Reading a nanobody interface on a NifU-type protein, mutation by mutation

The target is the NifU N-terminal domain-containing protein from Nevskiaceae, annotated as an iron-sulfur cluster assembly protein of the NIF system. Proteins of this family act as scaffolds on which iron-sulfur clusters are built.

Target sequence: MSAPNAYGYPGPIWARFSAPTHVGDLDRPQGRLLLVEVGSPSAKSLLRLQLDLVDGGVAAARFKAYGCPTTIAVGEWLAAWLEHNTVARWPDLHAMQIREALEIPDDRAHCALMGEDAVRALHQQVAA

The site is largely greasy and aromatic. Helices supply W14, F17, P69 and I72, strands supply L46, K64, A65 and Y66, and loops add N5, A6, Y7, Y9, P20, V23, K44, G67 and C68. The lysines bring positive charge, as does R108 nearby.

The binder is a nanobody, numbered sequentially along the chain shown.

Starting binder: QVQLQESGGGLVQAGGSLRLSCKASGIIVSEYMMTWYRQAPGKERELVALILPDGETETVDSVKGRFTISRDNVQNTVYLEMNNLKPEDTAVYYCNALDQLTWRGYWGQGTQVTVSS

Predicted starting complex, target first:
Amino acid sequence: MSAPNAYGYPGPIWARFSAPTHVGDLDRPQGRLLLVEVGSPSAKSLLRLQLDLVDGGVAAARFKAYGCPTTIAVGEWLAAWLEHNTVARWPDLHAMQIREALEIPDDRAHCALMGEDAVRALHQQVAA
Amino acid sequence: QVQLQESGGGLVQAGGSLRLSCKASGIIVSEYMMTWYRQAPGKERELVALILPDGETETVDSVKGRFTISRDNVQNTVYLEMNNLKPEDTAVYYCNALDQLTWRGYWGQGTQVTVSS
């Protein structure tokens, strides 16, 4: 766990906000493309995820986010998490895991809930 | 062509005030996450304050209560009102614009703020 940096954000949030590596769109997915959006710009936050699903694993994940730096950090964390966790593990992800991993303060807890909502929506697409 | 031009910097005594401006052309500031950063000599660039398209703002703890970010959509300009300035506020201040939907961003060239004791 890290103390907030000089910028007033926890280290895990700042690292992901300042230098995300999973932002953008997928280029030529090889398996089943999954796409989810939660929120909207009019709701002052939006998280979109794209996944290339191959045999129950995520070959690549990308996100776009509209909102505060914490929303962006959640998108980056979740895209990376999905690339390292098979569909079987998705029901085990809850907002508290995201909050703990990113050290999200109480007044930004909604950002972690958006992440949980996104994974639940993705899981529903896989079950269909 | 997108340009962000910062102005309003200068030399000021501790306890004084300055207002920085970031005038934009080629973008509409209300469609972007607009951020002020600063960089002191020998230090890494740090976030100071930001304003989201919806008008909500964030300000880092070290300047909370002293600095205020705002936006004038008619003049297409973002401001940083800096009050009760301290020597540790001495830095080059940069304006940044980020389109969160496309992840395209732009930087200004910076304006120097020097706070003497």

In its modelled complex, CDR1 places M33 on the target's F17. In CDR2, L50 rests on P69, L52 on G67 and P53 on Y66, while D54 sits against K44, E56 forms a salt bridge with K44, and E58 forms one with R108. In CDR3, Q100 contacts Y66 and hydrogen-bonds to the backbone of G67, and W103 covers P20, V23 and I72. Framework residues E46, L47 and V60 reach Y7, Y9 and W14.

Nothing here was tested in the lab: the structures and the effects on binding all come from computation. Each mutant is compared with the baseline, meaning the best design so far.

Could you say whether, after L50F and P53D, the binder attaches to the target better than before?

Result: No, it is predicted to attach less well, and the baseline stays. Both positions are in CDR2, where L50 lies on the target's P69 and P53 on its Y66. The mutant has no reliable modelled pose, so its new contacts are unknown. One possible factor is that aspartate puts a charge where proline met an aromatic ring, but the two mutations are not separated.

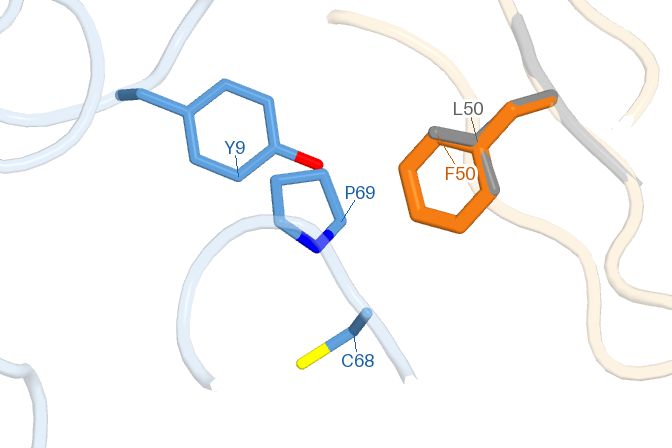
Close-up of L50F laid onto the earlier design's pose, with the old side chain gray, the new one orange, and the target's Y9, C68 and P69 blue. Only one of the repeated predictions is pictured each time, with dashes for its possible hydrogen bonds; the text counts only contacts that most of the models share.

Judge the D54G and L101F double mutant: does binding to the target drop?

Result: No, predicted binding climbs, and this mutant becomes the baseline. In CDR2, D54 loses its contact with the target's K44, while G54 makes a backbone hydrogen bond to Y66. In CDR3, L101 only grazed K64 and Y66, and F101 now rests firmly on both. E58 also gains a hydrogen bond to Y9. The contacts do not show which mutation matters more.

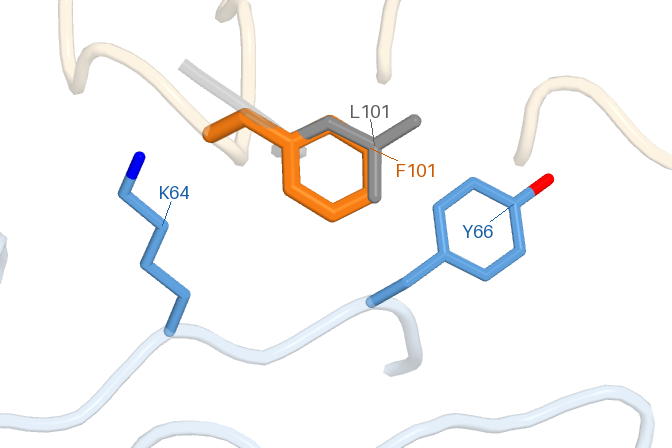
Close-up of L101F with the target's K64 and Y66.

Is E58G tolerated without loss of affinity?

Result: No, predicted affinity is lost by a wide margin, and the baseline stays. E58, in CDR2, hydrogen-bonds to the target's Y9 and pairs with the positive R108. The mutant's pose is too uncertain to read. Glycine has no side chain, so it probably leaves this spot with nothing to offer either neighbour.

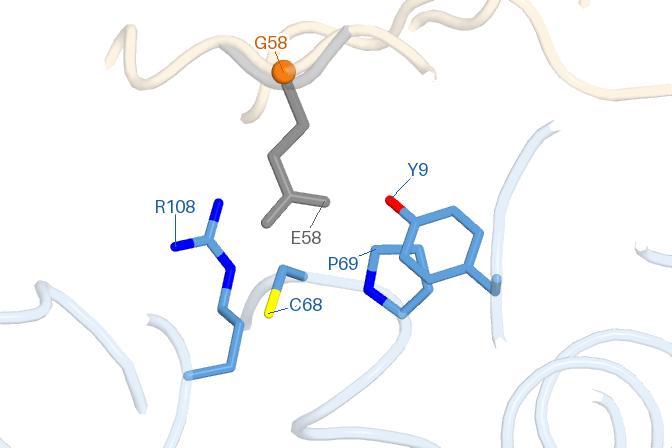
Close-up of E58G laid onto the earlier design's pose, with the target's Y9, C68, P69 and R108.

Rank the mutant carrying L52I and F101Y against the baseline: which binds the target more strongly?

Result: The baseline, by a large predicted margin, so it stays. L52 in CDR2 touches the target's G67 and C68, and F101 in CDR3 lies on K64 and Y66. Both replacements look modest, one greasy residue for another and one aromatic ring for another. With no trustworthy pose for the mutant, the contacts cannot explain the loss or assign it to either mutation.

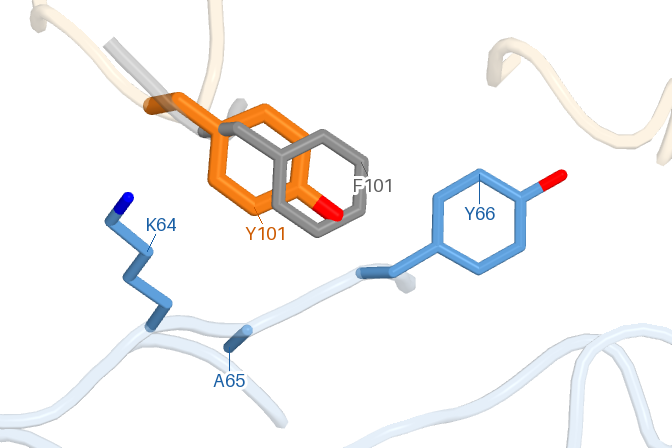
Close-up of F101Y with the target's K64, A65 and Y66.

Suppose someone swapped in G54A and E58R. Would that be an upgrade for binding?

Result: No, a large predicted downgrade, and the baseline stays. Before the change, G54 makes its backbone hydrogen bond to the target's Y66, and E58 bonds to Y9 and pairs with R108. The model does not settle on a pose for the mutant. Arginine at 58 would face the target's own arginine, so repulsion between like charges is a likely contributor, though G54A may share the blame.

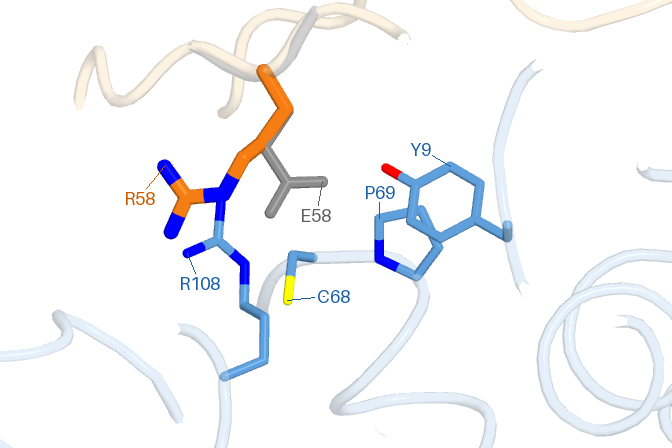
Close-up of E58R laid onto the earlier design's pose, with the target's Y9, C68, P69 and R108.

With L52T in place, does the binder attach to the target better than before?

Result: Yes, it is predicted to attach better, and L52T joins the baseline. T52 keeps the contact with the target's C68 but gives up G67. Around it, M33 gains P69, P53 gains G67, and E58 now lies against Y9 instead of hydrogen-bonding to it. F101 loses K64 and W103 loses F17. Threonine is smaller than leucine, which may let the neighbouring residues settle differently.

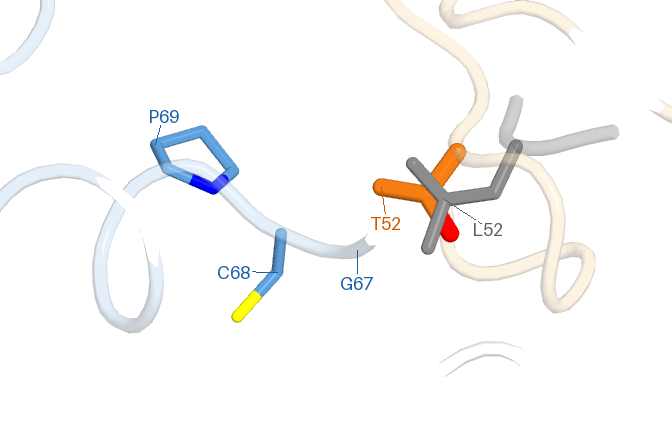
Close-up of L52T with the target's G67, C68 and P69.

Take the mutant with E58V and T102E: does binding to the target drop?

Result: No, it is predicted to climb, and both mutations are carried forward. V58 keeps the contact with the target's Y9 but gives up the salt bridge to R108. In CDR3, T102 had no steady contact, and E102 just reaches K64. Greasy valine plausibly suits the aromatic Y9, but the two mutations were made together, so neither can be credited alone.

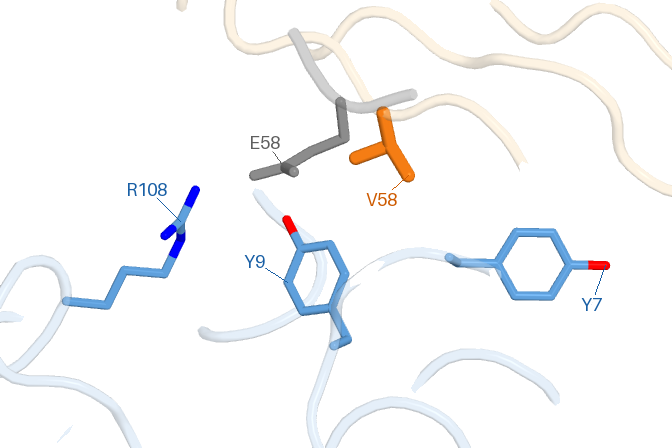
Close-up of E58V with the target's Y7, Y9 and R108.

Is F101L tolerated without loss of affinity?

Result: Yes, and predicted affinity improves by a large margin, giving a new baseline. This returns position 101 to its starting residue, now in a changed setting. L101 keeps the backbone hydrogen bond to the target's K64 but drops the contact with Y66. E102 now forms a salt bridge with K64, and V58 gains W14, while M33 lets go of C68 and P69. The smaller side chain may leave E102 better placed to pair with the lysine.

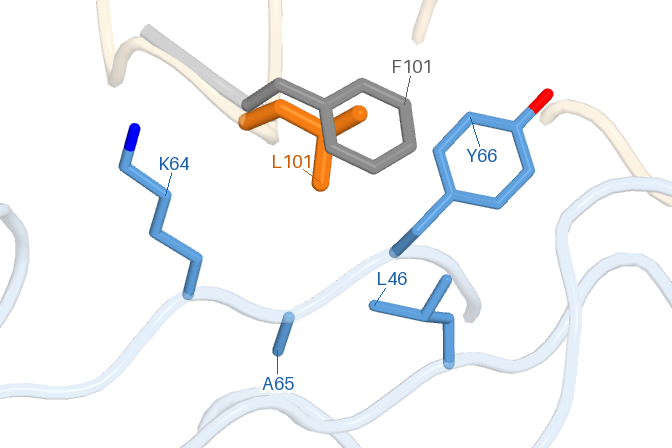
Close-up of F101L with the target's L46, K64, A65 and Y66.

How does the mutant with T52P and P53T rank against the baseline: which binds the target more strongly?

Result: The baseline is predicted to bind far more strongly, and it stays. Locally little changes: P52 still touches the target's C68, and T53 still touches Y66. L101 even gains Y66. The losses are at V58, which no longer reaches Y7 or W14. Proline is rigid, so moving it along CDR2 may shift the loop, though the pair cannot be untangled.

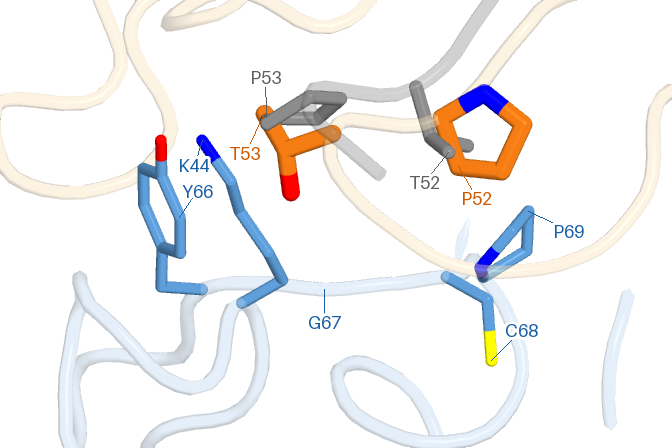
Close-up of T52P and P53T with the target's K44, Y66, G67, C68 and P69.

Suppose L50G and G54A went in together. Would binding be upgraded?

Result: No, the prediction is a large downgrade, and the baseline stays. L50 now rests on the target's F17, and G50 touches nothing steadily. A54 makes a firmer contact with K44 than G54 did. M33 trades F17 for P69, Q100 gains G67, L47 loses its backbone hydrogen bond to Y7, and V58 loses W14. Removing leucine's side chain probably leaves F17 poorly covered, but G54A is not ruled out as a cause.

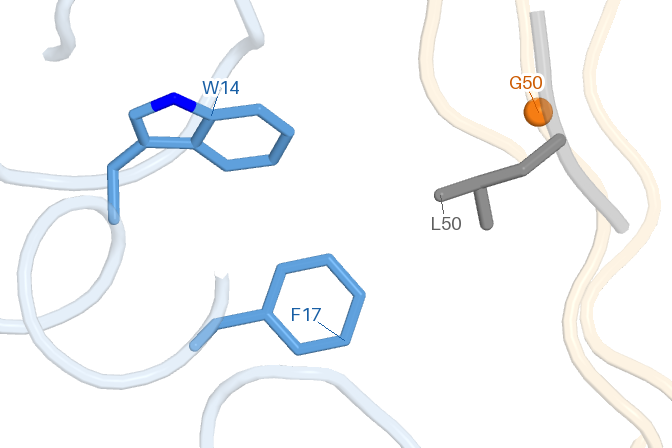
Close-up of L50G with the target's W14 and F17.

After M33H, does the binder attach to the target better than before?

Result: No, it is predicted to attach much less well, and the baseline stays. H33, in CDR1, still lies on the target's F17, as M33 did. The only listed loss is T52's contact with C68. Histidine is more polar than methionine, so it may be a poorer partner for a greasy phenylalanine even with the contact kept.

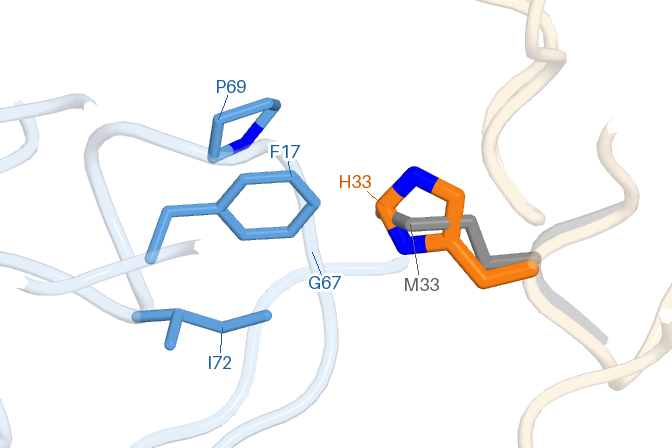
Close-up of M33H with the target's F17, G67, P69 and I72.

Judge the Q100I mutant: does binding to the target drop?

Result: Yes, it is predicted to drop sharply, and the baseline stays. Q100, in CDR3, touches the target's Y66 and uses its side chain to hydrogen-bond to the backbone of G67. I100 keeps Y66 and adds I72, but L101 next door loses its backbone hydrogen bond to K64. Isoleucine's side chain cannot hydrogen-bond, and the extra greasy contact does not seem to make up for that.

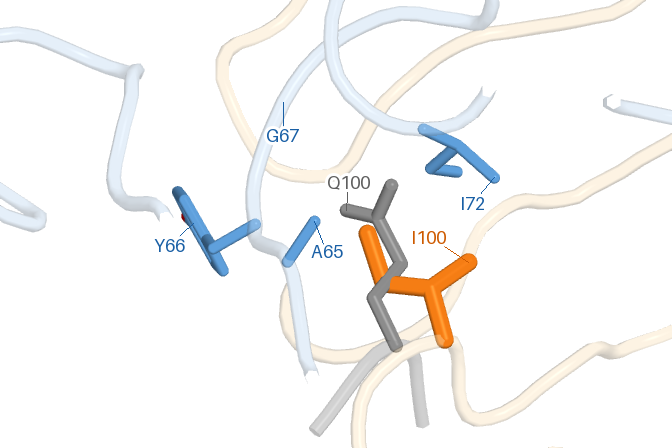
Close-up of Q100I with the target's A65, Y66, G67 and I72.

Are G54W and L101F tolerated together without loss of affinity?

Result: No, much of the predicted affinity is lost, and the baseline stays. W54 spreads over the target's K44, S45 and L46, where G54 only brushed K44. F101 covers K64 and Y66, but the backbone hydrogen bond to K64 is gone, and T52 loses C68. The added bulk may disturb the contacts around it, though the two mutations are not separated.

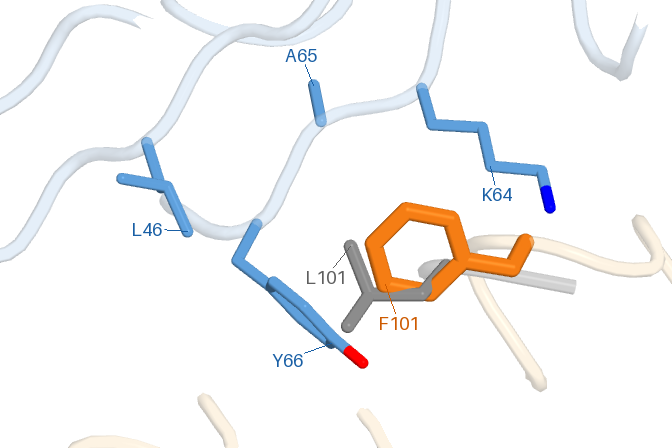
Close-up of L101F with the target's L46, K64, A65 and Y66.

Rank L50Y against the baseline: which binds the target more strongly?

Result: The baseline, again by a large predicted margin, and it stays. Y50 leaves the target's F17 for Y9 and P69, with a hydrogen bond to Y9. M33 gains P69 and Q100 gains I72, but L47 loses its backbone hydrogen bond to Y7, and V58 loses both Y7 and Y9. The larger tyrosine probably takes over space that V58 was using.

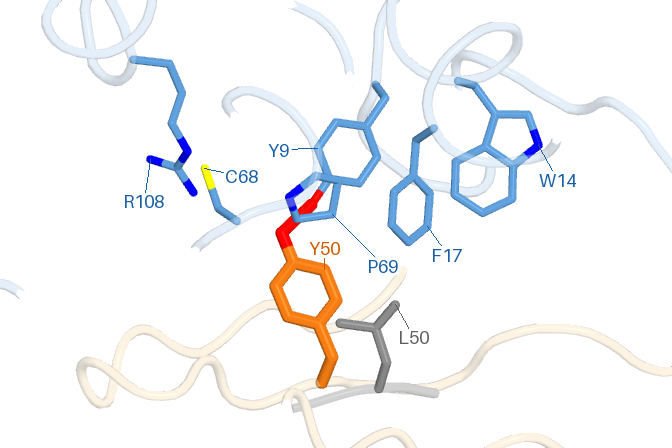
Close-up of L50Y with the target's Y9, W14, F17, C68, P69 and R108.

Suppose someone swapped in E56L and T59V. Would that be an upgrade?

Result: No, a large predicted downgrade, and the baseline stays. Both CDR2 residues have only light contacts, E56 with the target's C68 and T59 with A6 and Y7. Each mutation replaces a polar side chain with a greasy one. The mutant's pose cannot be trusted, and such slight contacts do not explain so large a loss.

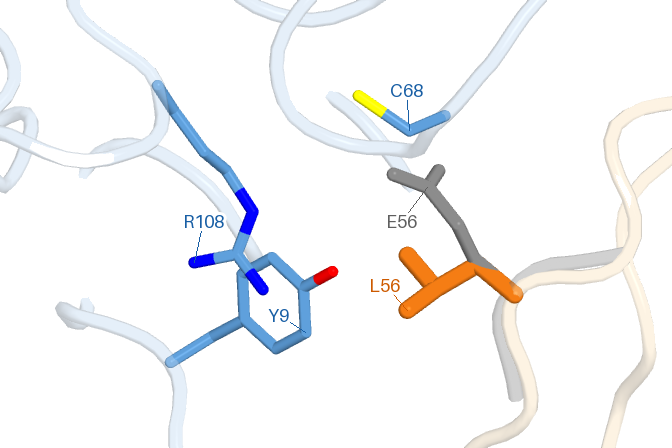
Close-up of E56L laid onto the earlier design's pose, with the target's Y9, C68 and R108.

Do P53Y and W103I together make the binder attach to the target better?

Result: No, it is predicted to attach far less well, and the baseline stays. P53 sits on the target's Y66, while W103 in CDR3 covers P20, V23 and I72. No dependable pose emerges for the mutant. Isoleucine is much smaller than tryptophan and probably cannot cover the same greasy surface, though P53Y may also contribute.

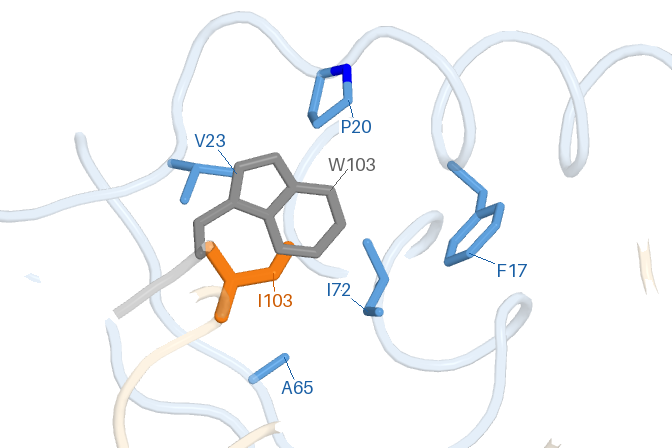
Close-up of W103I with the target's F17, P20, V23, A65 and I72.

The best design is therefore the one reached with F101L. It differs from the start by L52T, D54G, E58V and T102E, and is predicted to bind far better than the start.

Final binder: QVQLQESGGGLVQAGGSLRLSCKASGIIVSEYMMTWYRQAPGKERELVALITPGGETVTVDSVKGRFTISRDNVQNTVYLEMNNLKPEDTAVYYCNALDQLEWRGYWGQGTQVTVSS

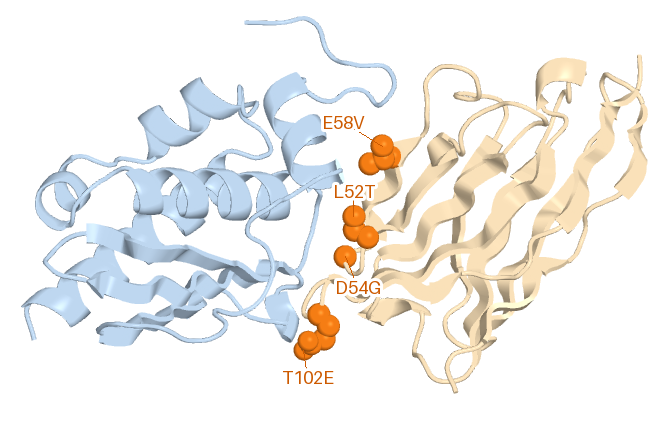
The whole final complex, with the target pale blue, the binder pale orange, and the side chains that differ from the start shown as orange spheres.

What does this target want from a binder? The predictions favor greasy side chains of the right size over its aromatic patch. M33 and L50 meet F17. Histidine at 33 and tyrosine at 50 each fail alone, while phenylalanine and glycine at 50 fail only in pairs. V58 serves Y7, Y9 and W14. Glycine there does badly alone, and arginine, which would face R108, does badly in a pair. W103 covers P20, V23 and I72, and its one replacement, isoleucine, loses alongside P53Y.

Polar groups are favored at a few exact points. Q100 should keep its side-chain hydrogen bond to the backbone of G67, and an acid at 102 can pair with K64, though T102E was only tried together with E58V. Leucine at 101 beats phenylalanine once that acid is present.

In CDR2, threonine at 52 improves on leucine by itself. Glycine at 54 arrived in a winning pair, and alanine and tryptophan there appear only in losing ones. P53 is also best left alone, since aspartate, threonine and tyrosine all lose, though always in company. The same caution covers E56 and T59, changed only together. Above all, avoid adding bulk just to gain contacts: L50Y reaches new target residues and is still predicted to bind far worse.